Mutating a minibinder against MraZ

The target is the transcriptional regulator MraZ from Hyphomonadaceae.

Target sequence: MFLSTIEGSIDARGRVLVPNSFRAALEGASKFFLYPIAEGGGCLEGGGTQLMDGYRKIFSNLHPNDVHRRANVMAIFSNGSEVSMDQAGRANLPAALLAEAGIEKELLFVGAMDRFQIWNPDRFADYRKQMAEHAANNPDALAVPFYQSLGNSGQGGQS

Starting binder: SSFFEYMFQLAMLADDEEFKRRMREFVDAFKEQFDAYDALLDSGDESEEEAFKKFYSSLSDDQADLYDDFMAAFKDFLKELLEEFGLSQ

All structures and changes in binding described here are a computer model's predictions, not measurements.

What happens if the binder takes F52Y and L82A? F52, in helix 3, rests on target P145, Q148 and S149, while L82, in helix 4, meets target A132 and A136. The candidate comes out far behind in the prediction, and the model cannot place it reliably. An added hydroxyl or a shortened leucine could each disturb a nonpolar contact, but the two effects cannot be separated.

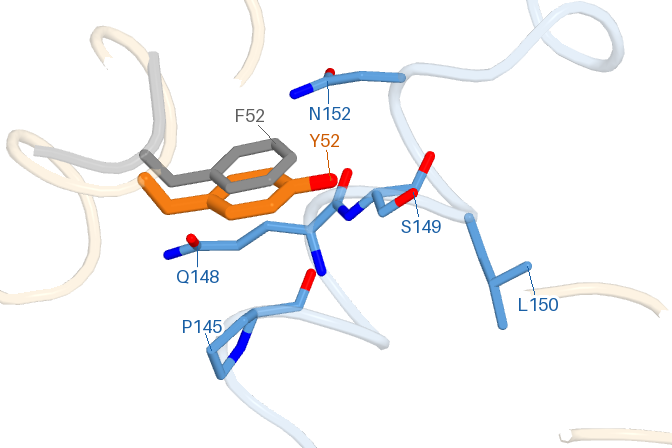
F52Y overlaid on the earlier pose near target P145, Q148 and S149, with the old side chain gray, the new one orange and the target blue. Here and below, any dashes link polar atoms that lie close in one sampled model; the description keeps to bonds found in a majority of the models.

How about M7T with K20L? M7, in helix 1, has no consistent partner, whereas K20, in helix 2, hydrogen-bonds to the backbone of target L3 and G111 and lies against L3 and M113. This pair scores far below the starting design. No dependable binding mode emerges, plausibly because leucine cannot replace lysine's side-chain hydrogen bonds, though threonine may also weaken helix 1.

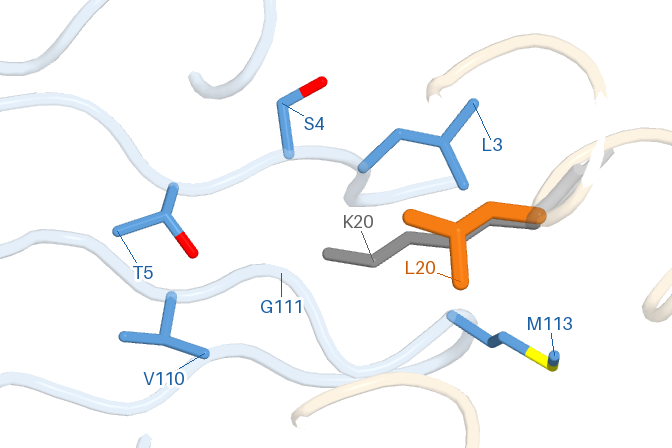
K20L beside target L3, G111 and M113.

Does the binder gain from R21L and K75E? R21, in helix 2, leans on target L3, and K75, in helix 4, makes no regular contact. The prediction is about level, so neither is kept. L21 only grazes L3 and E75 finds no partner, suggesting that little depends on these side chains here.

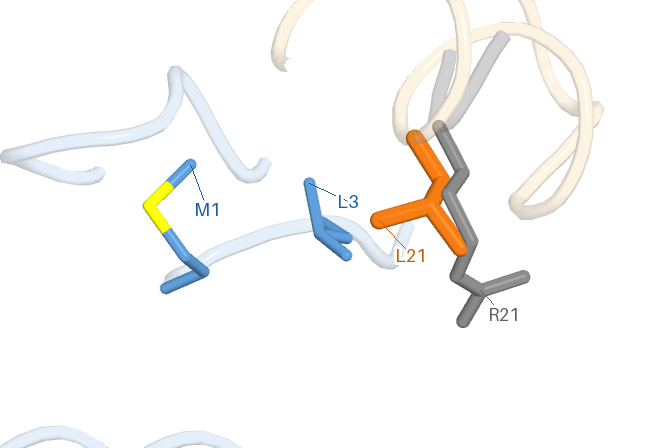
R21L with target M1 and L3.

What if F3, which lies against target L142 and P145 at the start of helix 1, is mutated alone, as F3S? The candidate outperforms the starting design in silico and becomes the running best. S3 still touches P145 and adds a hydrogen bond to the backbone of target A141, while binder F4 and M7 now reach target P145 and L142, respectively. A small polar residue seems to let its neighbors settle onto the nonpolar surface.

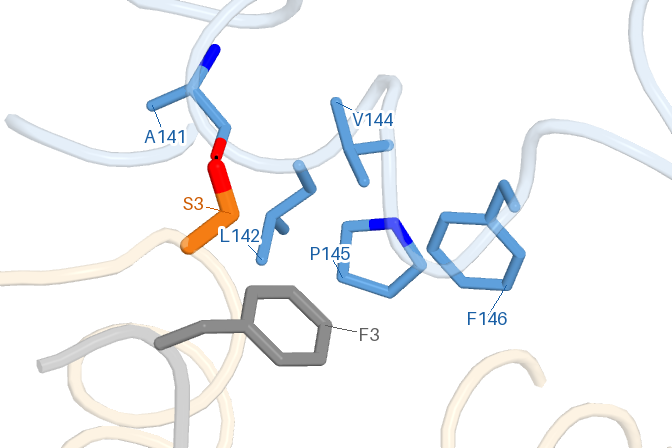
F3S among target A141, L142 and P145.

Where do F52N and L78W lead? In the running best, F52 contacts target V144 and Y147, and L78, in helix 4, just brushes target A135 and L142. The mutations are expected to reduce affinity sharply. W78 engages A135, L142 and F146 of the target, but N52 keeps only V144. Losing the aromatic ring may cost more than tryptophan adds, or tryptophan may itself crowd the interface.

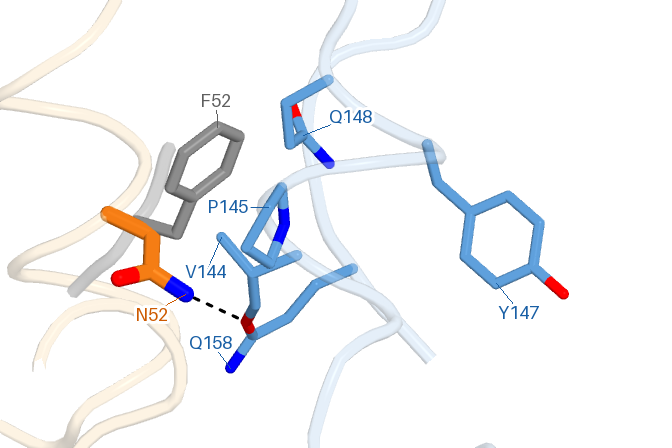
F52N near target V144, P145 and Y147.

Would R24K and L81F change the picture? R24, in helix 2, touches target M1, and L81, in helix 4, touches target A132. This candidate comes out ahead in the prediction, and both mutations enter the running best. K24 contacts M113 as well as M1, and F81 extends to target R128. The ring probably covers the nonpolar stretch of that arginine, although either mutation could supply the gain.

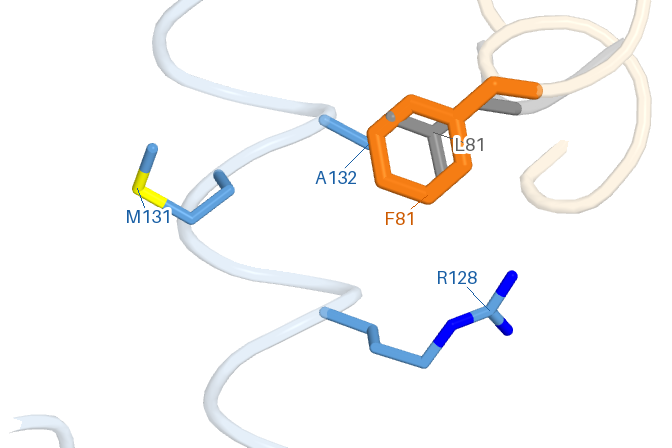
L81F against target R128, M131 and A132.

Now, what of F4A and K24M? F4, in helix 1, sits on target P145, and K24 lies along target M1 and M113. The pair underperforms the running best in silico. M24 keeps both partners, but A4 loses the proline, the binder moves, and its S3 lets go of target A141 and P145. The missing ring may have helped seat this end of the helix.

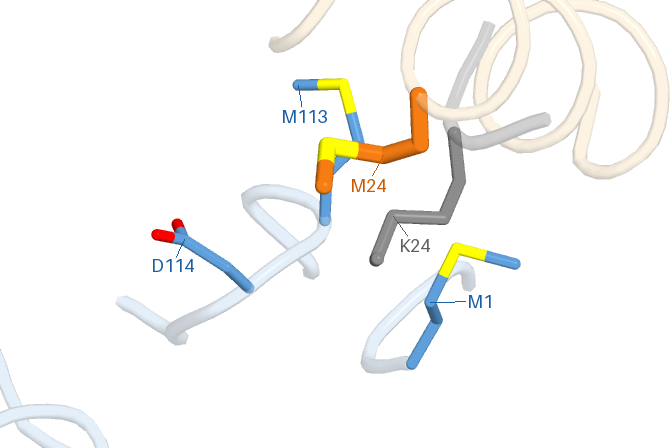
K24M with target M1, M113 and D114.

How does the binder respond to M12L and F77E? M12, in helix 1, contacts target A112 and M113, while F77, in helix 4, has no lasting partner on the target. The combination is expected to enhance affinity and becomes the running best. L12 holds the same partners, and E77 makes no steady contact. Nearby, the backbone of binder A14 now hydrogen-bonds to target R128, and binder D15 to target T5. Leucine may seat the helix end better, but the direct contacts do not explain the gain.

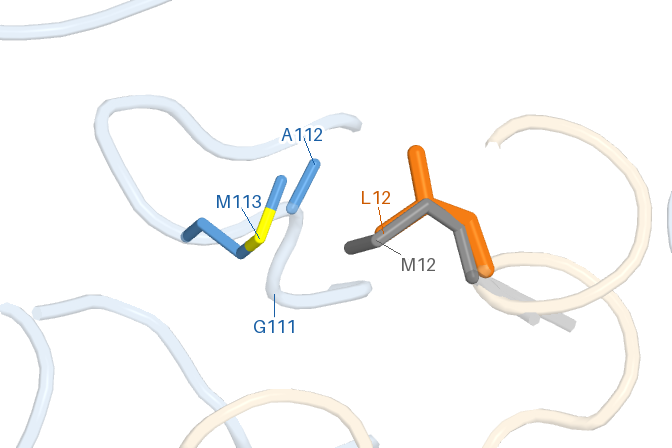
M12L beside target G111, A112 and M113.

What follows from A14G and L82P? A14, at the end of helix 1, makes that backbone bond to target R128, and L82 covers target A132 and A136. The candidate scores far below the running best, with no trustworthy placement on the target. Glycine loosens helices and proline interrupts their hydrogen bonding, so either could distort a binding surface.

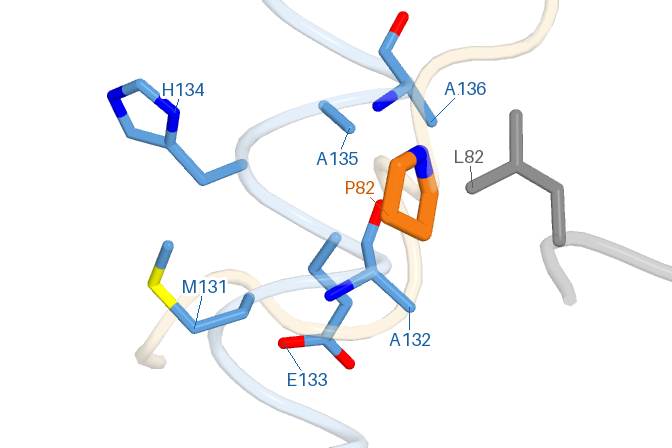
L82P superposed on the earlier pose, near target A132, A135 and A136.

And M23I by itself, at a helix 2 position that touches target M113? It comes out far behind in the prediction. I23 still meets M113, but the binder shifts, losing the hydrogen bonds from its S3 to target A141 and from its Y6 to target H134. Isoleucine branches close to the backbone and probably fits less easily than flexible methionine.

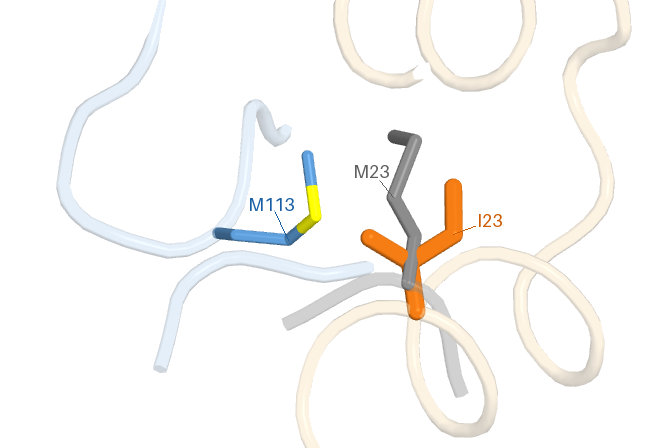
M23I next to target M113.

What do E49D and M71I do? E49, in helix 3, touches target S149, and M71, in helix 4, spans target P145, F146 and Y147. Predicted affinity is essentially unchanged, and the running best stands. D49 hydrogen-bonds to S149, while I71 gives up Y147. A small gain may offset a small loss, or neither may matter much.

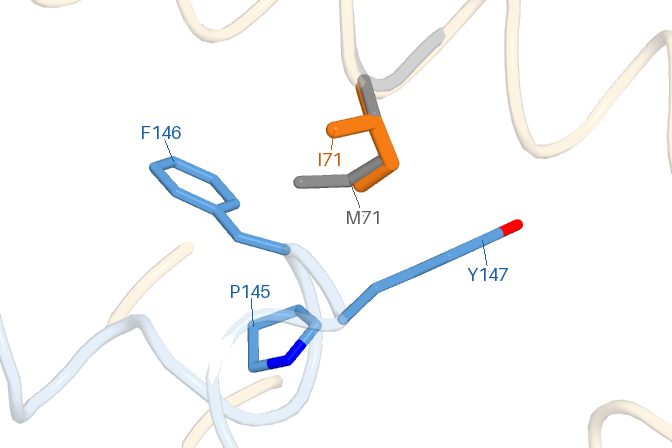
M71I with target P145, F146 and Y147.

Suppose the mutations are S3F and E48W? S3 bonds to the backbone of target A141 and touches P145, and E48, in helix 3, contacts target V144. The candidate underperforms by a wide margin in silico. F3 meets target L142 and A143 and W48 meets P145, but the serine's bond is gone, and binder F4 and M7 both leave P145. The bulky rings appear to displace useful contacts.

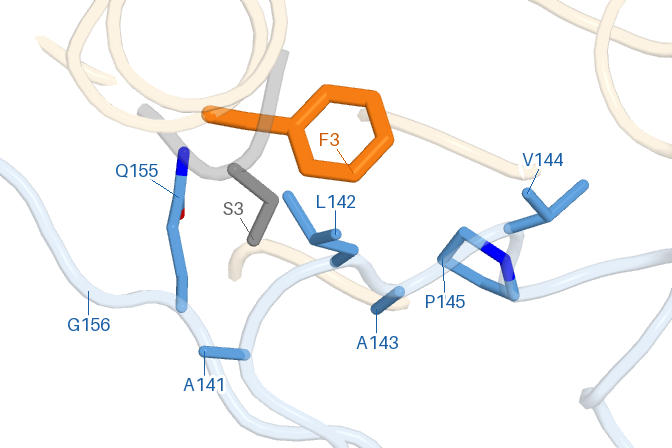
S3F near target A141, L142, A143 and P145.

Can the binder take E17P and D68Q? E17, early in helix 2, touches target L3 and hydrogen-bonds to target S4, while D68, in helix 4, hydrogen-bonds to target Y147. The candidate scores about even with the running best and is not adopted. P17 retains L3, and Q68 only skims target Q148. Both hydrogen bonds seem dispensable, and proline is often tolerated in a helix's first turn.

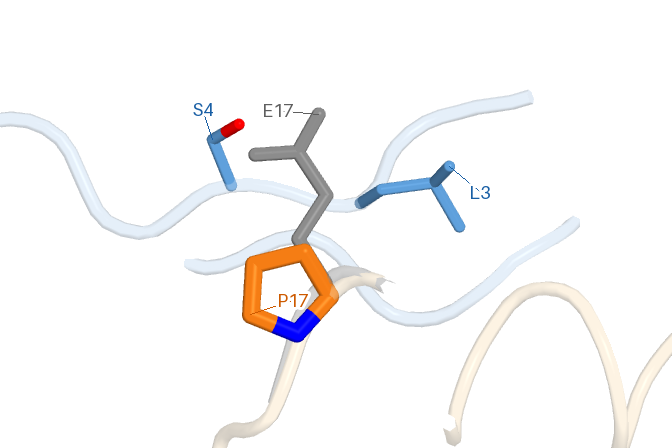
E17P beside target L3 and S4.

What about A14S alone, where the binder's backbone bonds to target R128? This mutation is expected to reduce affinity. S14 holds no steady contact, and binder D15 loses its bond to target T5. Serine has the same backbone atoms, so the likely cause is a change in local shape, as alanine favors a helix more strongly.

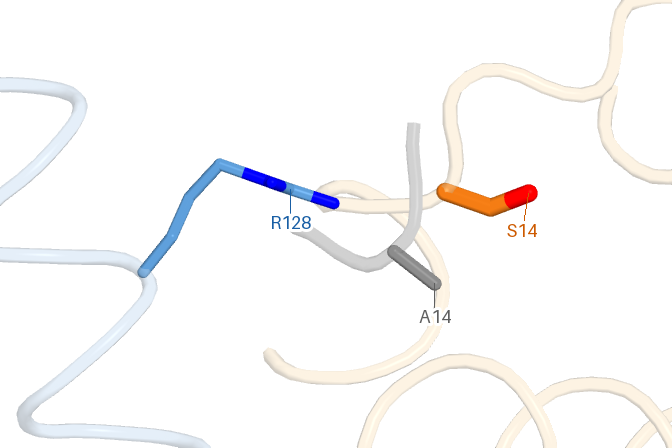
A14S with target R128.

How does S3F fare alongside F81L? S3 engages target A141 and P145, and F81 lies across target R128 and A132. The result is far below the running best in the prediction. F3 touches L142 and P145, but the A141 bond disappears, binder F4 and M7 lose their hold there, and L81 reaches only A132. This agrees with the earlier preference for serine at position 3, though the smaller residue at 81 may add to the loss.

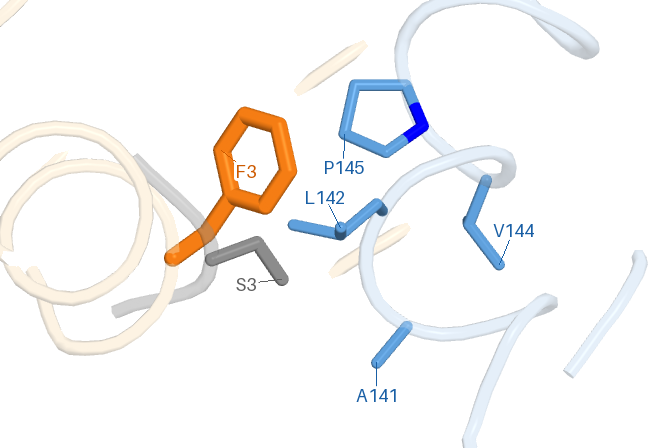
S3F among target A141, L142, V144 and P145.

What comes of A14R with E49D? A14 supplies the backbone bond to target R128, and E49 rests against target S149. The pair comes out far behind in the prediction. Neither new residue keeps a regular contact. Since E49D appeared earlier in a level candidate, suspicion falls on R14, whose bulk and positive charge may suit the neighborhood of R128 poorly.

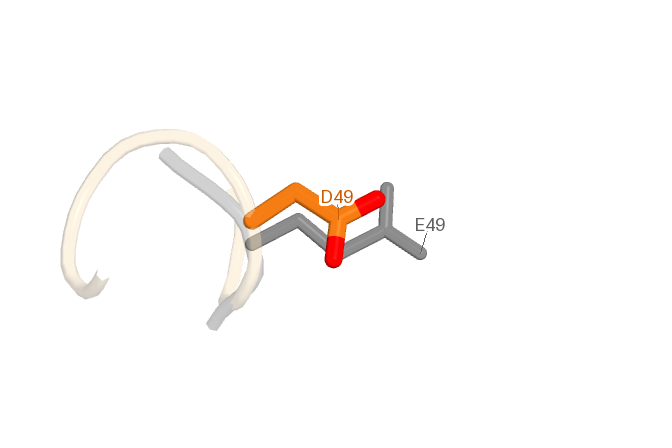
E49D, with the old binder overlaid on the new pose and no target residue near enough to draw.

What is the effect of Y56K and L87E? Y56, in helix 3, lies against target Y147 and L150, and L87, in the loop after helix 4, covers target A132, E133 and A136. A large drop in affinity is expected. Both new side chains disengage from the target. Charges probably suit these largely nonpolar patches badly, and E87 may also be repelled by target E133.

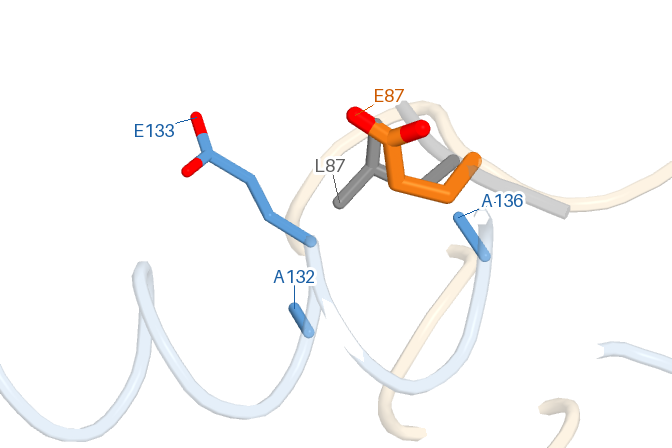
L87E near target A132, E133 and A136.

The best design overall carries F3S, M12L, R24K, F77E and L81F. It scores far above the starting binder in silico, with a confidently modelled interface.

Final binder: SSSFEYMFQLALLADDEEFKRRMKEFVDAFKEQFDAYDALLDSGDESEEEAFKKFYSSLSDDQADLYDDFMAAFKDELKEFLEEFGLSQ

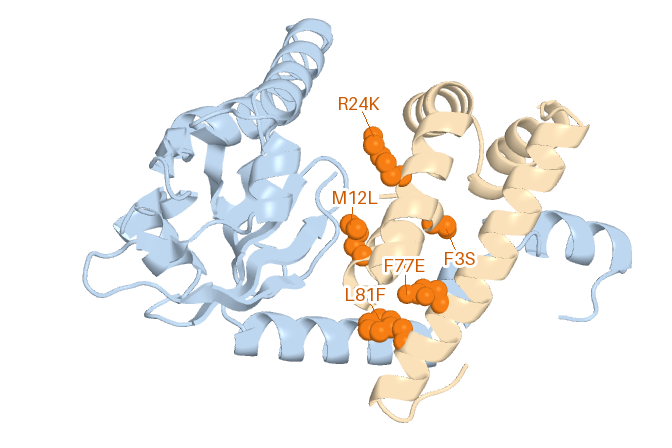
The whole final complex, with the target pale blue, the binder pale orange and side chains that differ from the start as orange spheres.

So what does this target want from a binder? The predictions favor broad nonpolar coverage secured by a few polar anchors. In binder helix 1, they favor a small hydrogen-bonding serine at position 3 beside target A141, with F4 and M7 against target P145, Y6 and L13 along the target helix around M131, and alanine at 14 near target R128. At target L3 and residues G111 to M113, the favored binder offers L12, a hydrogen-bonding lysine at 20, a flexible methionine at 23 and K24.

The predictions also favor binder aromatics F52 and Y56 against target Y147 and L150, and hydrophobic F81, L82 and L87 around target A132, though this evidence comes from paired mutations. Binder positions 17, 21, 49, 68, 71 and 75 appear more tolerant. The changes to avoid, by these predictions, are a ring at position 3, isoleucine at 23, replacing A14, proline within helix 4, and polar or charged side chains where the binder covers nonpolar target surface.